Engineer: A tyrosine stands on a loop at the edge of this site, beside a hydrophobic patch formed by helices. The target is a bacterial DUF917 family protein, and the binder is an 88-residue minibinder.

Target sequence: MSRLKLTKDLVDAAVLGGCVLGGGGGGSMEEGRQIANIALSLSSVELVDIEDMNDDNILINVSAVGAPSAKDAYAEPIHYLQAVELMKKVSGIEPDGVITNEMGGLATVNGWLQAAMLQVPTVDAPCNGRAHPTGVMGAMGLHKDPNYKSYQVAVGGRKEKSSYIEVIAMGTVQKASALIRQAAVQAGGLVTVVRNPVTCKYAKENAALGAVKQAIELGNRMLEGKKSGPSKVIENICDFLKADVVSVGTIKSIKLSMEGGFDVGKFEMDEDIEVTFWNEYMTLEKGKERIATFPDLIMTIDAETGMPLTSAEIREDKKIALIKTDRKNLKLGAGMKDPKLLADCGKIVGKIIC

Starting binder: MEDFRERLRLVFDFLLDRDVDDDDIILFLIFFVRRYLGIDDGDDSELIDKLRDKLVKFRRARESGSEDAAEQMFDEMVDRLFDYFERR

Folding the sequences together gives this model.
């Protein structure tokens, strides 16, 4: 395992593979591409394995939170930097590295900007190797530790629309996460966040080790497939992730609402296919048969381009390949293995998840 | 210095291509320059005020396709940032 210098050559692979692993969430590839390019224009950035860090080194979790389909969402590079400074001020911590919360088109490259400015590595120990809707799912099991005091900060929103906000939340992981979600609502739907400092020792045992490199490798397979066309891209995704193509067809209908700083909804295809989502895809059913259940990966791929689509990017009449793979083929952190948190997803989408 | 200005210009162009308010672009540049110079955080409100008009002029020069004018405006903004921090 080695240090990897992040270069602009790697950006397309990271955002492509990350978007697939996001499972409908994790932000857009275009946003991820732009933020990564800004970061790498600022400074050199390294991705390091957790084994290359000292156990006592401190990591901060950096990401964005909210419903990115919101019309008034405004979370910009300066907000990511302000959130780091706010965390340092409130916690007194000088971070030795950064980790992202999840994988996604944006999320995979979260931390590259902060790493460039802080001159610390980004660490291949994301909180999860896919995207997930709640901050508690990304807390690597800290929600179960009654002695852990969660520090979480959010910065976002547009001053000219009176939605700019800076929030500091301290307390239990659950309550601090709830307040941070409300900050996203107040900011117009999206905020930048810094959360839950942990030691590298803790992350070694509870994070999704190697998920960033998994995203980059998947993205490289997708770029290779692109040379032969969209069917080859889909084939390479499925070979890499051991995924099945459930259907290729058009999206017949989409129902979407923005609720409490999330996108909640479902879409339908021919063959009596229904997919529910809470930012990320939650359930896949064909008729009355449950075929895949979060955190299994369910993902939509544009059948005409081979490009992955988030739940915010799907449209009626778009032709897609719907794929799924078992959670065992993902790298998942401790929070994604908690059946109580998974059951909460079910309550939101009106399905049984466990 | 020339390498820093080149990197700073590239980032500045990325930010201009986003739907970002001018003050947030200026504040990002201030954070970047502070880190380059090793300057602690401070009140930047006066500096932001001084740079707003220069950023508007830069946008106009860039939109008109006048690269010489855009480069001149950018160099003036960077010079202002360095001059300001050298006096603190």

How do they meet?

Analyst: Binder helices 1 and 2 cover the patch, and the loop between them lies against the target's Y74 and R158. Every structure and binding effect here is computed, and none has been tested by experiment.

Engineer: The first step is V11T, in binder helix 1. The valine rests against the target's I38, S41 and L42. What happens?

Analyst: It brings a large predicted loss, and the binder has no reliable placement. Threonine has nearly valine's shape but swaps a methyl for a hydroxyl, which is probably costly to bury against isoleucine and leucine.

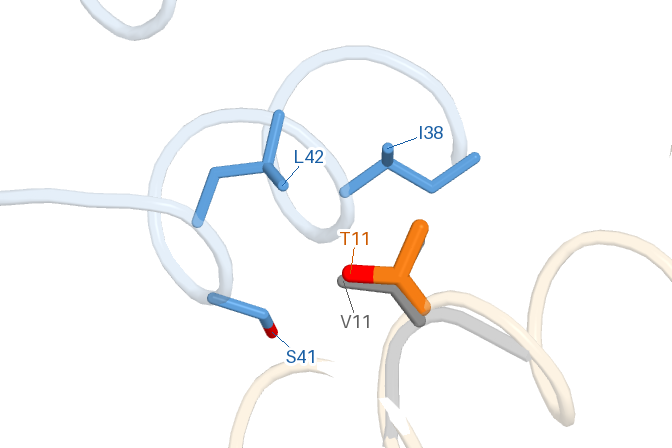
V11T laid onto the earlier pose by target I38, S41 and L42, with the old side chain gray, the new one orange and target residues blue. These views use one predicted model apiece and draw its polar contacts as dashes; the text goes by what most predictions agree on, which may be fewer bonds.

Engineer: And R7Q? This helix 1 arginine touches the target's S41 and hydrogen-bonds to the backbone of its L42.

Analyst: Predicted binding is essentially unchanged, so the baseline keeps R7. Glutamine still touches S41 but loses the hydrogen bond, suggesting that bond contributes little.

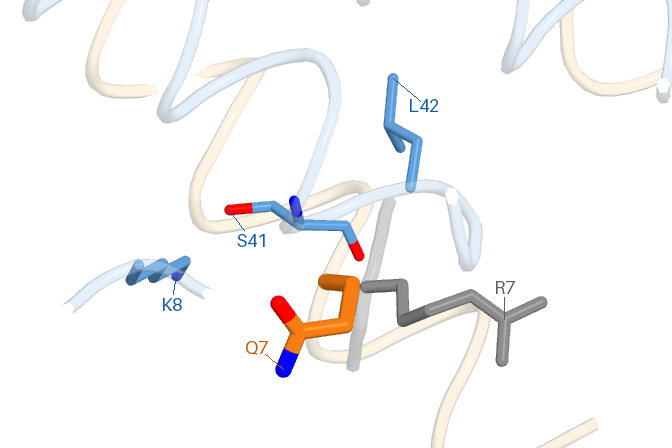
R7Q with target K8, S41 and L42.

Engineer: D24G is in binder helix 2, where the aspartate hydrogen-bonds to the target's Y74 and lies against both Y74 and I78.

Analyst: That is computed to be strongly unfavorable. The binder adopts a different pose, with G24 only grazing the target's S41 and L42. Losing the side chain likely removes an anchor, and glycine may also weaken the helix.

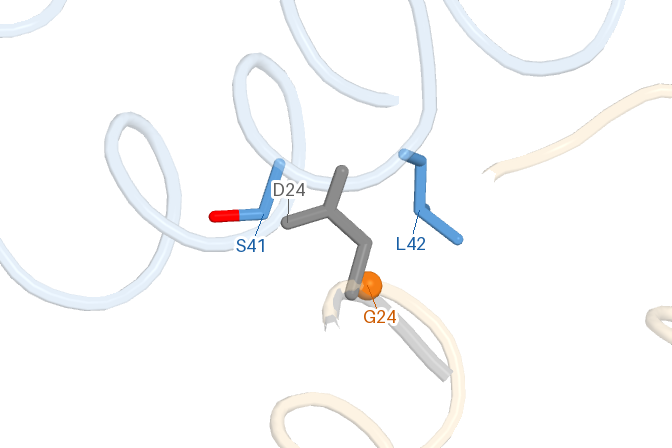
D24G with the old binder laid onto the new pose, beside target S41 and L42.

Engineer: What about D19G, in the binder's loop? The aspartate forms a salt bridge with the target's R158.

Analyst: The result is a predicted gain, and G19 enters the baseline. The glycine makes no lasting target contact, but the binder's D21, which also pairs with R158, now settles against Y74. Glycine tolerates backbone angles that other residues resist, so it may let the loop seat better.

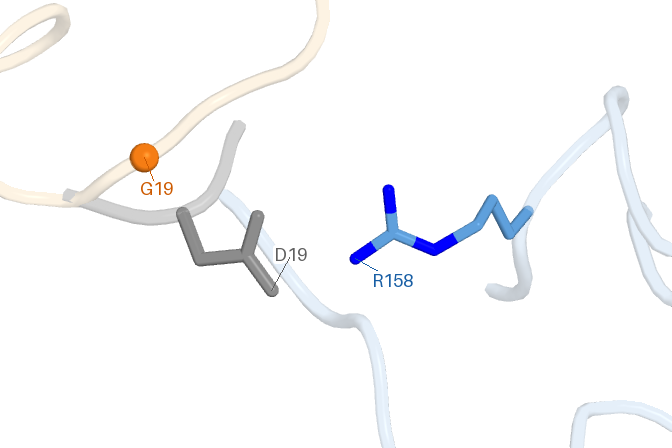
D19G with target R158.

Engineer: Y36R changes a tyrosine in binder helix 2 that has no persistent contact with the target.

Analyst: The prediction hardly moves, and Y36 stays. Arginine makes no lasting contact either, so this position seems to lie outside the interface.

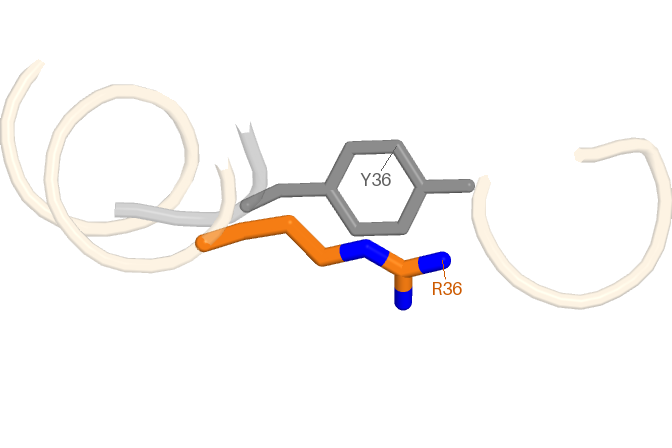
Y36R, with no target residue close enough to be drawn.

Engineer: How does F32Y fare? In the baseline, this helix 2 phenylalanine leans on the target's L42.

Analyst: It is computed to be favorable, so Y32 joins G19 in the baseline. The ring keeps L42 and touches M117, while the hydroxyl hydrogen-bonds to the L42 backbone. Nearby, the binder's F28 gains contact with M117, though its F31 loses I78. The benefit plausibly comes from adding a polar group with a ready partner while preserving the ring.

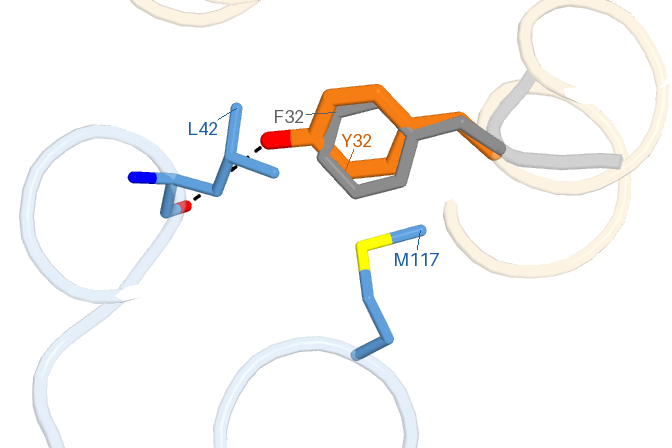
F32Y with target L42 and M117.

Engineer: D24G comes up again on this baseline, where the aspartate still touches and hydrogen-bonds to the target's Y74 and contacts I78.

Analyst: Once more there is a large predicted loss, this time with no dependable pose. G19 and Y32 apparently cannot make up for the missing aspartate.

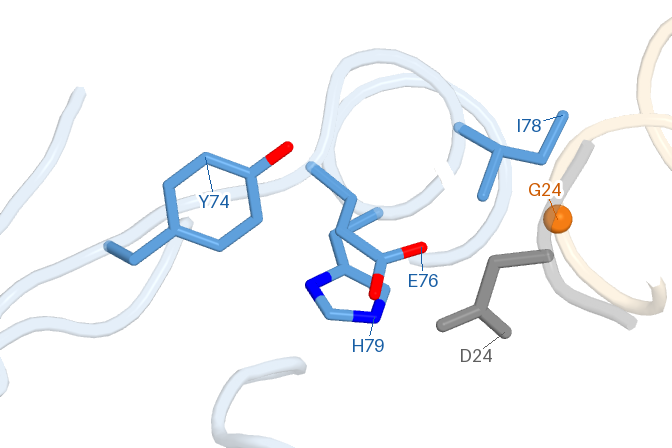
D24G with target Y74, E76, I78 and H79.

Engineer: Take R18Y, in binder helix 1. The arginine forms salt bridges with the target's E31 and E76 and a hydrogen bond with Q34.

Analyst: The mutation is computed to be highly unfavorable, and the binder's position becomes uncertain. Arginine's charged tip can serve several acceptors at once. A neutral, rigid tyrosine presumably leaves those glutamates without a partner.

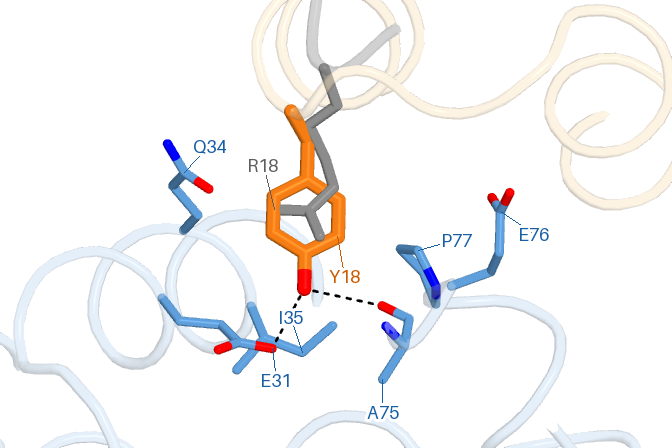
R18Y with target E31, Q34, I35, A75, E76 and P77.

Engineer: And V11T on the current baseline, where the binder's valine contacts the target's I38 and L42?

Analyst: The predicted loss is again large, and no trustworthy pose emerges. The same result in both backgrounds supports the idea that this spot needs a nonpolar side chain.

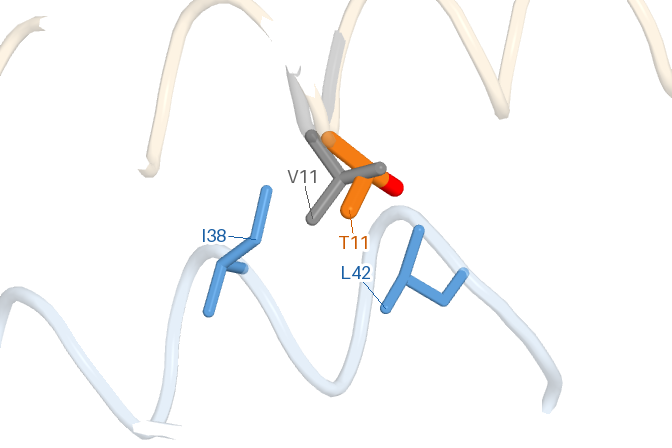
V11T laid onto the earlier pose, with target I38 and L42.

Engineer: D21T is in the binder's loop. The aspartate touches the target's Y74, hydrogen-bonds to it through the backbone and pairs with R158, while sitting near the like-charged E160.

Analyst: This step gives a predicted loss, so D21 remains. Threonine keeps the Y74 contacts, adds a hydrogen bond there and escapes the repulsion from E160, but it gives up R158. Helix 1 contacts shift too, with the binder's V11 losing the target's I38. With D19 already gone, D21 supplied the remaining salt bridge to R158, which probably outweighs what threonine offers.

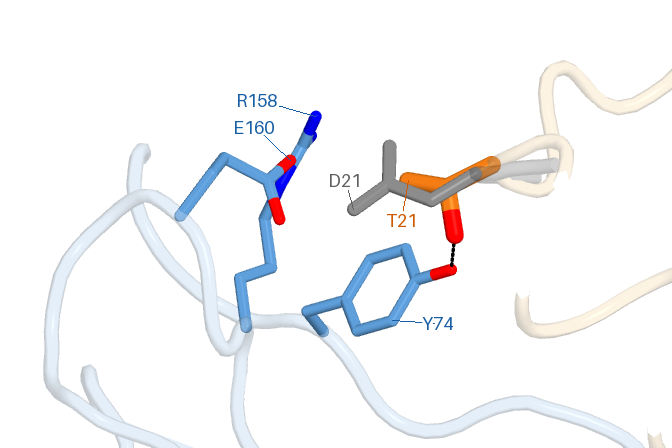
D21T with target Y74, R158 and E160.

Engineer: What does F28R do? This ring in binder helix 2 nestles among the target's L42, P77, I78, L81 and M117.

Analyst: A large predicted loss follows, with no well-defined binding mode. Those neighbors form the hydrophobic center of the site, where arginine would likely bury a charge and fill the space poorly.

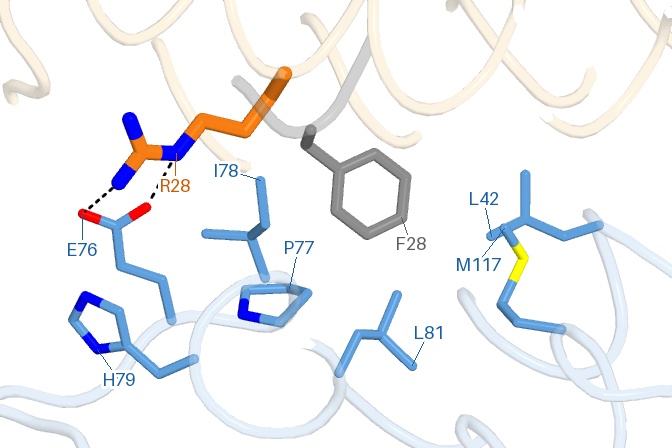
F28R with target L42, E76, P77, I78, H79, L81 and M117.

Engineer: R35E reverses a charge in binder helix 2, where the arginine has a salt bridge with the target's E85.

Analyst: It is computed to be roughly neutral, and the baseline retains R35. The glutamate now sits near E85, like charge against like. The contacts don't explain that tolerance, though water may screen charges at this edge.

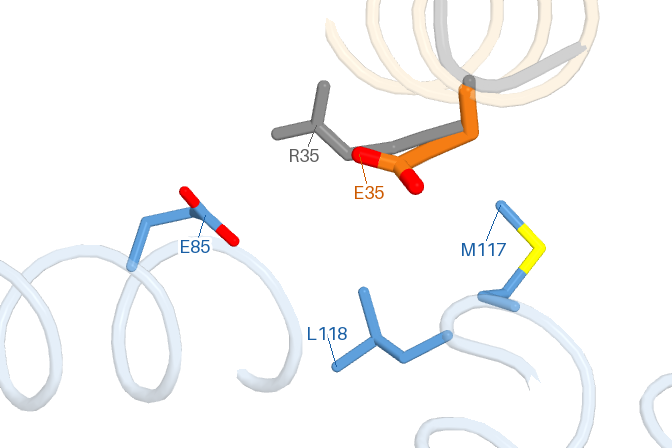
R35E with target E85, M117 and L118.

Engineer: And F31N, also in binder helix 2? The phenylalanine lies against the target's L81, E85, M117 and L118.

Analyst: That is computed to be sharply unfavorable, leaving the binder without a credible placement. Asparagine is small and polar, so it probably cannot cover the leucines and methionine as the ring does.

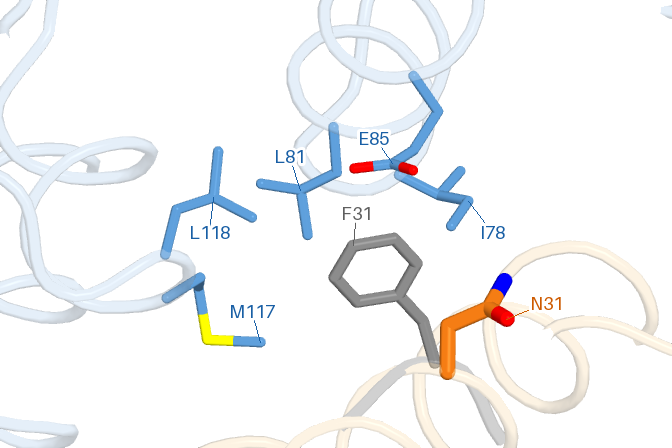
F31N laid onto the earlier pose, with target I78, L81, E85, M117 and L118.

Engineer: Which design is best overall?

Analyst: The one carrying D19G and F32Y. It shows a large predicted gain over the start, and its interface is modeled with confidence.

Final binder: MEDFRERLRLVFDFLLDRGVDDDDIILFLIFYVRRYLGIDDGDDSELIDKLRDKLVKFRRARESGSEDAAEQMFDEMVDRLFDYFERR

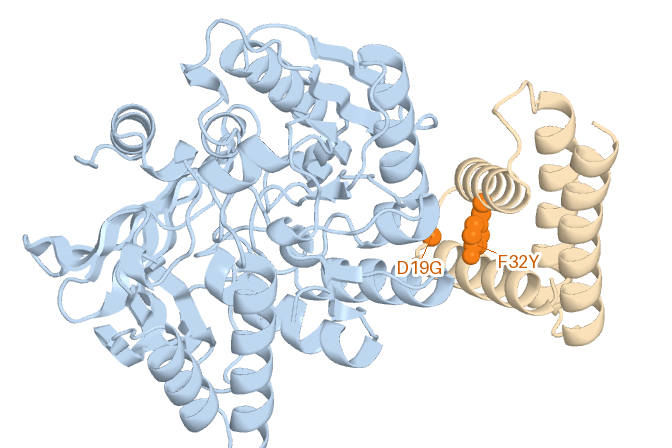
The final complex, with the target pale blue, the binder pale orange and the side chains that differ from the start as orange spheres.

Engineer: So what does this target want from a binder?

Analyst: The predictions favor a hydrophobic core with well-placed polar anchors around it. Binder F28 and F31 supply large nonpolar rings for the surface around the target's L81 and M117, and V11 supplies a small nonpolar side chain for I38 and L42. At binder position 32, tyrosine adds a hydrogen bond to the target's L42 backbone.

Around that core, they favor binder R18 for the target's E31 and E76, D21 for R158 and D24 for Y74, with glycine at loop position 19. Binder positions 7, 35 and 36 tolerate the mutations tried, so not every salt bridge or hydrogen bond appears to matter. What they disfavor is polar or charged side chains at 11, 28 and 31, losing the charge at 18 or 21, and stripping the side chain from 24.